Side-chain swaps in a nanobody against a YolD-like protein

A tyrosine, set beside a proline in a loop, is the landmark of this site on a YolD-like family protein from Cohnella. Nearby helices add a mix of hydrophobic and charged side chains. The binder is a nanobody. All structures and outcomes here are computed predictions, and none has been tested by experiment.

Target sequence: MRDGSEGKARGDSEFPGLDPQVWEEILRVLLESYGHQTEARFQLYDPFEDCAVIGVVERVDPYNRTFTVDGERFKMVDIIGATVV

Starting nanobody: EVQLVESGGGVVQPGRSLRLSCAASGFTSLLPVDHWVRQAPGKGLEWIGNILSSITTDYNPSLKSLVTISRDDSTNTLYLQMNSLRAEDTAIYYCAREEFELLGPPIDYWGKGTLVTVSS

Structure prediction before any mutation:
Amino acid sequence: MRDGSEGKARGDSEFPGLDPQVWEEILRVLLESYGHQTEARFQLYDPFEDCAVIGVVERVDPYNRTFTVDGERFKMVDIIGATVV
Amino acid sequence: EVQLVESGGGVVQPGRSLRLSCAASGFTSLLPVDHWVRQAPGKGLEWIGNILSSITTDYNPSLKSLVTISRDDSTNTLYLQMNSLRAEDTAIYYCAREEFELLGPPIDYWGKGTLVTVSS
């Protein structure tokens, strides 16, 4: 699936530009969940509510920068934290 | 310094199998996509397939039944297994790596290629 509309910032003054070491850890958790079917928790940026996704990563699309949990696609750029459950 | 080095090419009889290797060094990316691509004499580049990290493979539909791509993370080595080789498989075989970061285009790296000649 190559629906690559916008990897650009949303024009929001609080774009979540993360420390490279934090991003490296997020990728590690994401790929561990995908490769070993490990349940993980992904904290997502949302300006209005505490938003998290918990589950096993079913699919990773590096070209569109998305991942899939429970049949729903999410953008990698939205992840602000990740832990193994 | 980043490098991709292919090996395993040579002259092989039709009907035989051959495994090519691609040794990767100097890379630090956590999200690589590795490709095999070939170029037959007088032809353009033909994509064979890829592998995301060491997890998911995707193949050129016309070659899918004849090839297998794998990667050994402990040695950082990419493999191409080719079966039932025919004269039309004669080509220079390249490995290539796309390294992805969160934002911006991926960075592409190419090996120098290894020649496979299928001849009776």

Numbering runs sequentially along each chain and follows no antibody scheme. All three binding loops reach the target at the start. In CDR1, Leu30 lies against target Glu24 and Leu27, Leu31 against target Leu31 and Pro62, and Val33 against that same proline. In CDR2, Leu52 meets target Val60 and Pro62, Ile55 meets target Tyr34 and Gly35, and Thr56 hydrogen-bonds to that tyrosine. In CDR3, Glu98 and Phe100 engage the landmark, target Tyr63, while Leu102 rests on target Trp23, Met76 and Val77. Binder Glu101 and Gly104 make backbone hydrogen bonds to target Arg65.

Every swap is in the binder. Each mutant is built on and compared with the baseline, the best design so far.

1. Is Asp58Gln/Phe100Gln tolerated without loss of affinity? Prediction: No, much of the modelled affinity is lost. Binder Phe100 covers target Pro62 and Tyr63 in the baseline, while Asp58 has no steady partner. The mutant cannot be placed reliably. Polar glutamine may be a poor substitute for a ring lying against other rings, though neither swap is tested alone.

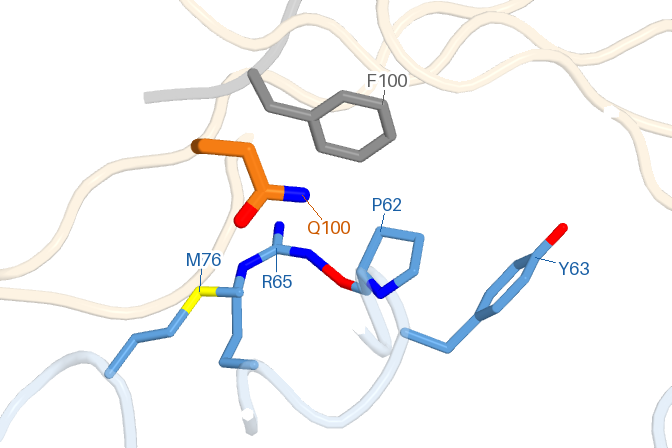
Phe100Gln, with the old side chain gray, the new one orange, and target Pro62, Tyr63, Arg65 and Met76 blue. Dashes in these pictures mark polar contacts in a single prediction; some don't hold up in repeat predictions, and the text doesn't count them.

2. Where does Glu98Asp/Glu101Gly belong: stronger binder, weaker binder, or no change? Prediction: A far weaker binder is expected. The original residues hydrogen-bond to target Tyr63 and Arg65 respectively, and the mutant has no dependable binding geometry. Aspartate has less reach than glutamate and glycine can loosen a loop, so either might unsettle CDR3.

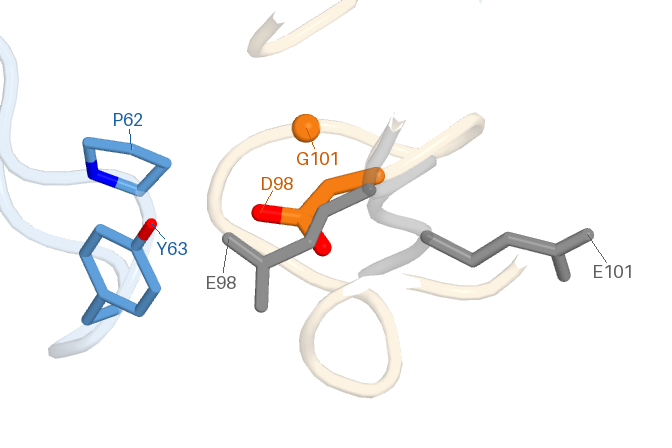
Glu98Asp/Glu101Gly overlaid on the baseline pose, with target Pro62 and Tyr63.

3. Does Thr56Ser/Glu98Thr raise binding? Prediction: It doesn't; computed binding is about flat, and the baseline stays. Binder Ser56 keeps the hydrogen bond to target Tyr34 and also nestles against it. Binder Thr98 only grazes target Tyr63, giving up glutamate's hydrogen bond and packing. A gain and a loss may be cancelling.

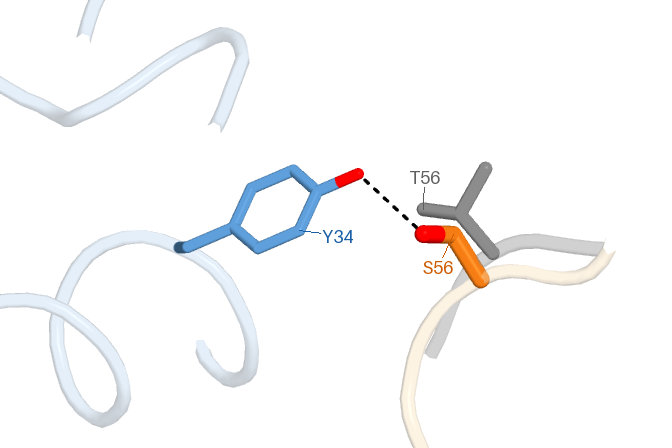
Thr56Ser beside target Tyr34.

4. Is binding enhanced by Glu98Ile/Asp108Glu? Prediction: No, predicted binding is diminished. Binder Asp108 has no lasting target contact, whereas Glu98 hydrogen-bonds to target Tyr63, which an isoleucine side chain cannot do. That is a plausible cause, but the mutant's placement is too uncertain to confirm it.

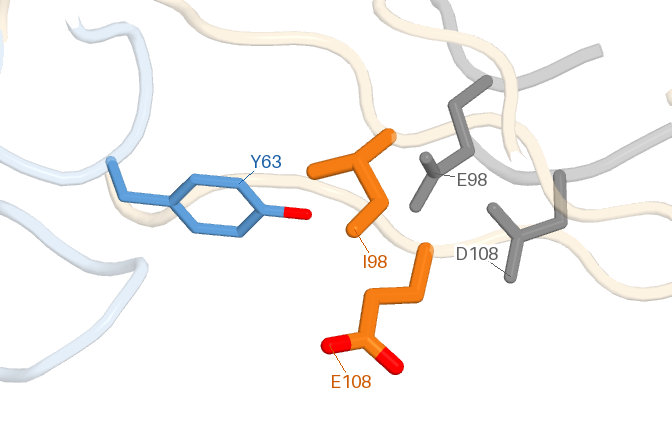
Glu98Ile/Asp108Glu with target Tyr63.

5. Would you expect Glu98Val/Glu101Gly to loosen the binder's hold? Prediction: Yes, the modelled hold loosens. No trustworthy pose emerges. Valine cannot reproduce the side-chain hydrogen bond to target Tyr63, and glycine may make the backbone that meets target Arg65 too mobile.

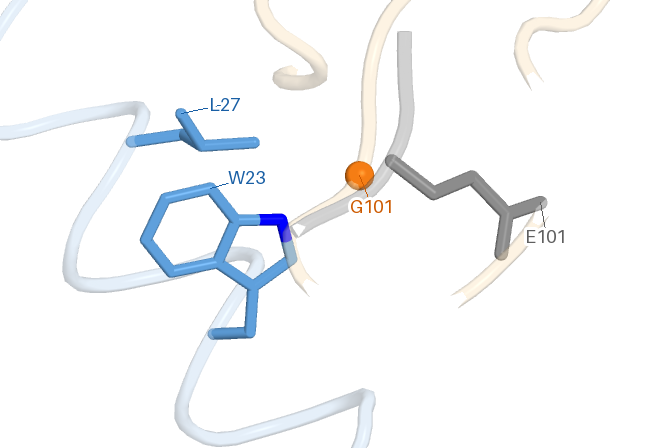
Glu101Gly with target Trp23 and Leu27.

6. Can the binder take Thr56Asp/Glu98Val without losing affinity? Prediction: No, computed affinity falls steeply. Both original residues hydrogen-bond to target tyrosines, Tyr34 and Tyr63 respectively. Adding a charge at one and removing a polar group at the other may disturb both contacts, although the new arrangement is unresolved.

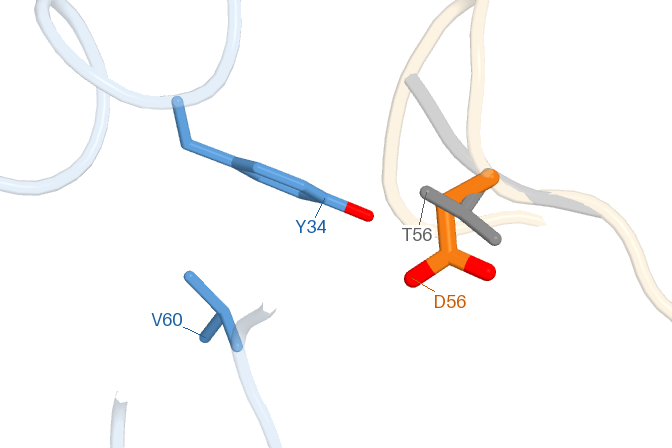
Thr56Asp superimposed on the baseline pose, with target Tyr34 and Val60.

7. Is Glu101Gly/Leu103Phe a stronger binder, a weaker one, or no different? Prediction: A much weaker one, as modelled. In the baseline, Glu101 makes a backbone hydrogen bond to target Arg65, and Leu103 brushes target Phe15, Arg65 and Val77. The mutant finds no convincing pose, so the effects of added flexibility and added bulk cannot be separated.

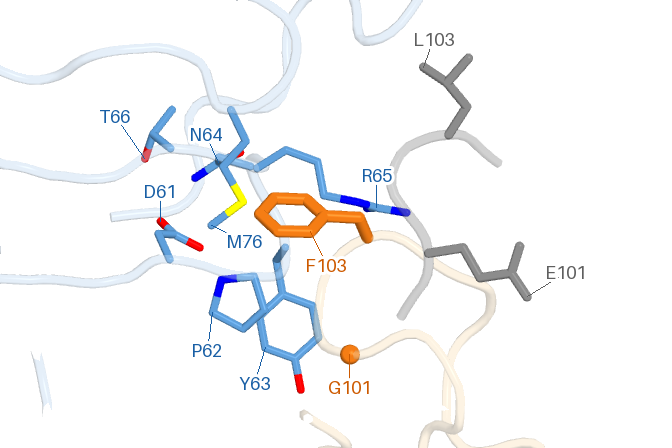
Glu101Gly/Leu103Phe laid over the baseline pose, with target Asp61, Pro62, Tyr63, Asn64, Arg65, Thr66 and Met76.

8. Does Thr56Ser/Asp108Glu raise binding? Prediction: It does; predicted binding rises, and both swaps enter the baseline. Binder Ser56 again adds packing to its hydrogen bond with target Tyr34, and binder Ile55 now reaches target Leu31. Binder position 108 still lacks a steady partner. Shedding threonine's methyl group may let CDR2 sit closer, but an indirect contribution from Asp108Glu remains possible.

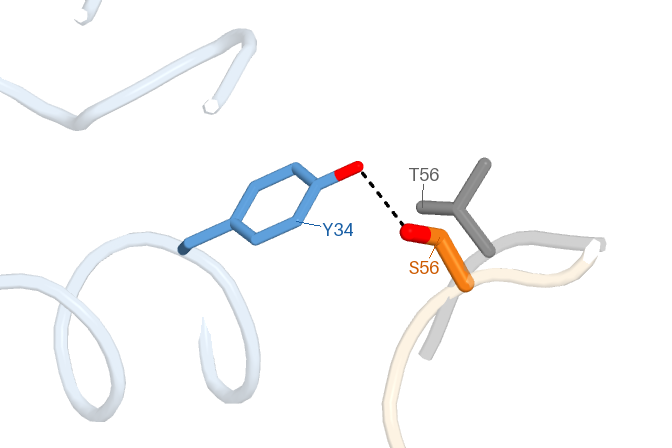
Thr56Ser and target Tyr34.

9. Is binding enhanced by Pro32Tyr/Leu103Phe? Prediction: Yes, computed binding is greatly enhanced, and both swaps carry forward. Binder Phe103 settles against target Val77, which leucine only skims. Binder position 32 makes no steady contact before or after, and packing disappears between binder Leu31 and target Leu31, and between binder Val33 and target Pro62. The ring plausibly suits the hydrophobic valine, and replacing proline may relax CDR1, but the contacts alone do not explain so large a gain.

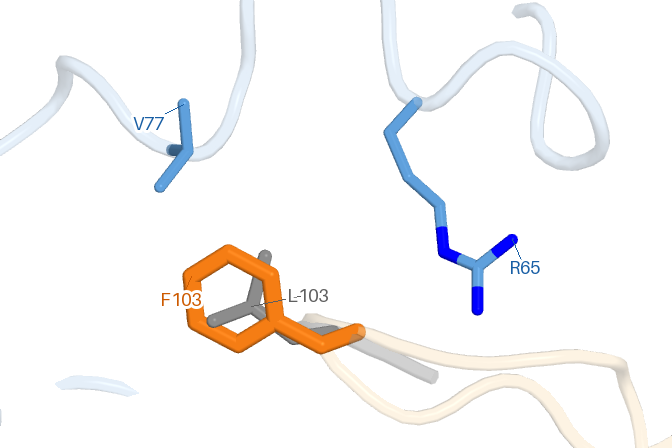
Leu103Phe with target Arg65 and Val77.

10. Would you expect Ser56Asp/Glu101Arg to loosen the hold? Prediction: Yes, it is expected to loosen. The new residues preserve the contacts with target Tyr34 and Arg65 respectively, yet binder Leu30 leaves target Glu24 and binder Phe100 leaves target Arg65. A new positive charge near that arginine might shift CDR3, or aspartate might sit less comfortably than serine against the tyrosine.

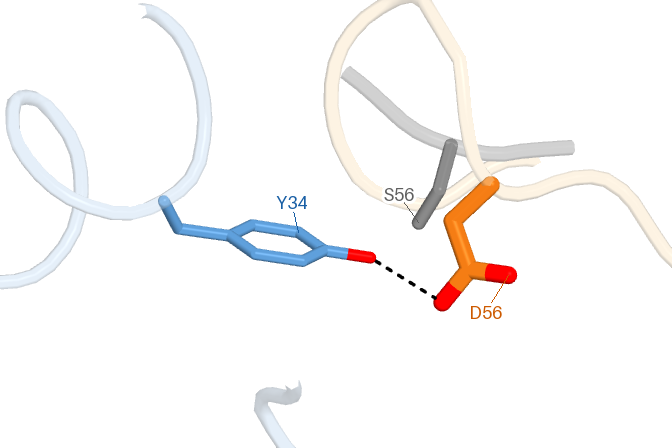
Ser56Asp beside target Tyr34.

11. Is Val33Leu/Phe100Val tolerated with affinity intact? Prediction: No, predicted affinity drops. Binder Leu33 gains packing against target Pro62 and Tyr63, but Val100 keeps only the proline, surrendering target Tyr63 and Arg65. Elsewhere, binder Ser53 gains target Leu31, while binder Leu31 loses target Pro62 and binder Leu52 loses target Tyr34. The longer side chain at 33 apparently cannot make up for the broad ring at 100.

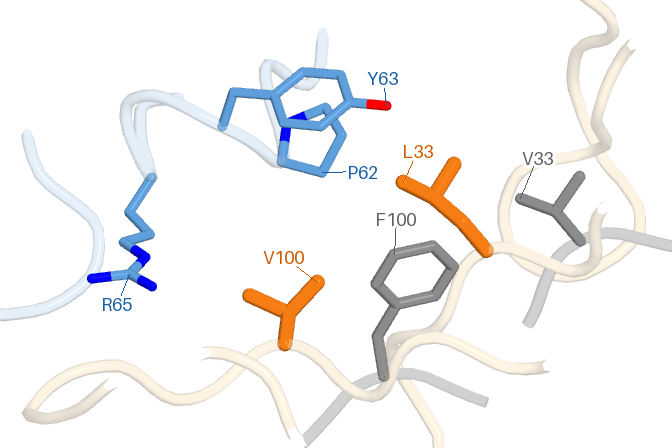
Val33Leu/Phe100Val with target Pro62, Tyr63 and Arg65.

12. Which bin fits Leu30Ala/Ile55Leu: stronger, weaker, or no change? Prediction: Far weaker binding is computed. In the baseline, Leu30 leans on target Glu24 and Leu27, and Ile55 on target Leu31, Tyr34 and Gly35. The mutant's contacts cannot be read with confidence. Alanine's short reach, leucine's different branching, or both may spoil the fit along this helical surface.

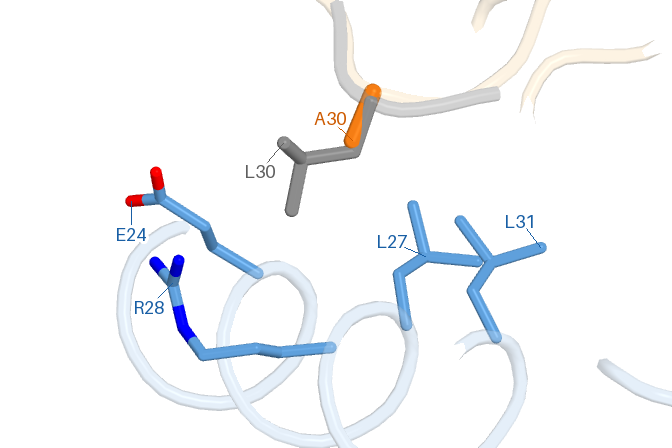
Leu30Ala overlaid on the baseline pose, with target Glu24, Leu27, Arg28 and Leu31.

13. Does Ile55Gly/Phe103Asp raise binding? Prediction: It doesn't; it sharply lowers modelled binding. No reliable complex emerges. Glycine removes the side chain lying on target Leu31, Tyr34 and Gly35, and aspartate puts a charge where a ring meets target Val77. Lost hydrophobic contact is a likely reason, with each swap's share unknown.

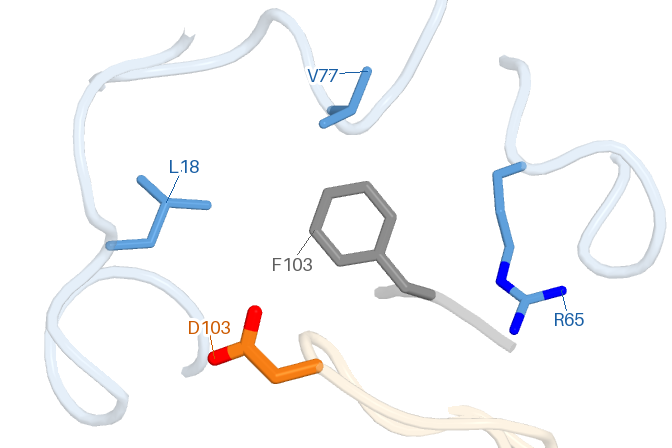
Phe103Asp superimposed on the baseline pose, with target Leu18, Arg65 and Val77.

14. Is binding enhanced by Phe100Tyr/Gly104Ser? Prediction: No, expected binding is diminished. Binder Tyr100 stays on target Pro62 and Tyr63 but loses phenylalanine's packing with target Arg65. Binder Ser104 retains the backbone hydrogen bond to that arginine. Either the ring's added hydroxyl or a side chain in place of glycine could nudge the loop.

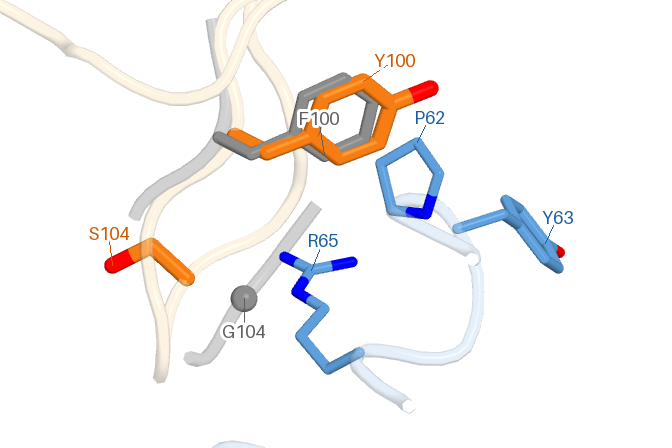
Phe100Tyr/Gly104Ser with target Pro62, Tyr63 and Arg65.

15. Would Phe100Tyr/Gly104Ala loosen the binder's hold? Prediction: Yes, the predicted hold loosens. Again the backbone bond from binder position 104 survives, while Tyr100 loses packing with target Arg65. The repeat suggests that serine's hydroxyl is not the main problem, but leaves open whether gaining tyrosine or losing glycine matters more.

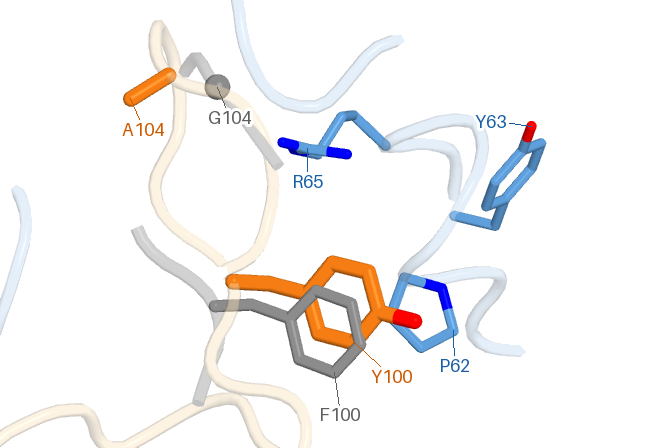
Phe100Tyr/Gly104Ala with target Pro62, Tyr63 and Arg65.

16. Is Glu98Ile/Glu101Gly tolerated without loss of affinity? Prediction: No, computed affinity declines. Binder Ile98 loses the hydrogen bond to target Tyr63 and scarcely reaches it. Binder Gly101 keeps its backbone bond to target Arg65, but binder Phe100 slips off that arginine. The missing polar contact and a more flexible loop may both contribute.

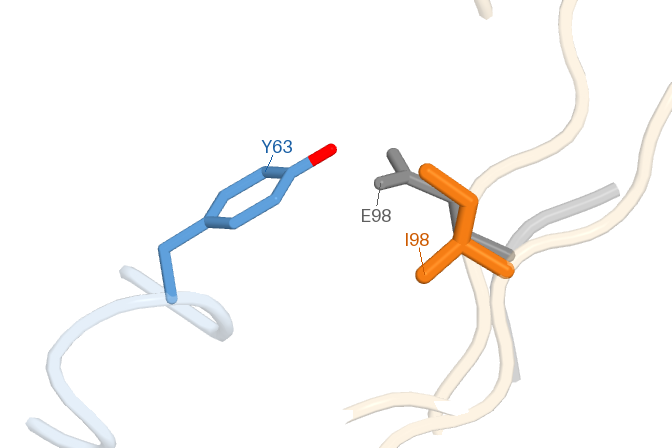
Glu98Ile with target Tyr63.

17. How would you sort Ser53Val/Ile107Thr: stronger binder, weaker binder, or no change? Prediction: A stronger binder is predicted, and it becomes the baseline. Binder Val53 fits against target Leu31, which serine hardly reaches, while binder position 107 has no steady contact in either form. Pairing hydrophobic side chains is a reasonable explanation, though Ile107Thr could act indirectly.

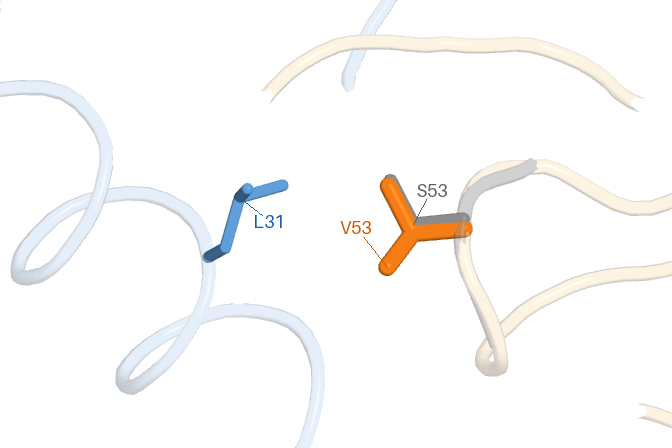
Ser53Val beside target Leu31.

The best design overall is mutant 17, carrying Pro32Tyr/Ser53Val/Thr56Ser/Leu103Phe/Ile107Thr/Asp108Glu. It is predicted to bind far better than the starting nanobody, with a confidently modelled interface.

Final nanobody: EVQLVESGGGVVQPGRSLRLSCAASGFTSLLYVDHWVRQAPGKGLEWIGNILVSISTDYNPSLKSLVTISRDDSTNTLYLQMNSLRAEDTAIYYCAREEFELFGPPTEYWGKGTLVTVSS

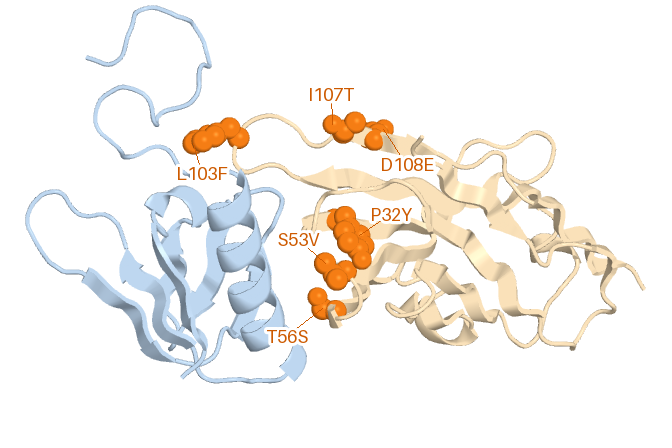
The whole final complex, with the target pale blue, the binder pale orange, and side chains that differ from the start as orange spheres.

Against this target, the predictions favor broad hydrophobic coverage with a few well-placed hydrogen bonds. At the target's Pro62 and Tyr63 loop, they favor binder Phe100, whose ring also reaches target Arg65, and binder Glu98 as a long hydrogen-bond acceptor. Along the target surface from Glu24 to Gly35, they favor aliphatic side chains, namely binder Leu30, Leu31, Leu52, Val53 and Ile55, with a small, neutral Ser56 beside target Tyr34. Around target Val77, they favor bulky, nonpolar binder Leu102 and Phe103, flanked by Glu101 and Gly104 making backbone bonds to target Arg65. Binder Tyr32, Thr107 and Glu108 accompany the gains without steady target contacts, so their roles are unclear.

The predictions argue against trimming binder positions 30 and 55, replacing Phe100, Glu101 or Gly104, placing aspartate at 56 or 103, and using aspartate, valine or isoleucine at 98. Every swap is tested with a partner, so these preferences are inferences that depend on context: Leu103Phe appears in both a large predicted loss and a large predicted gain.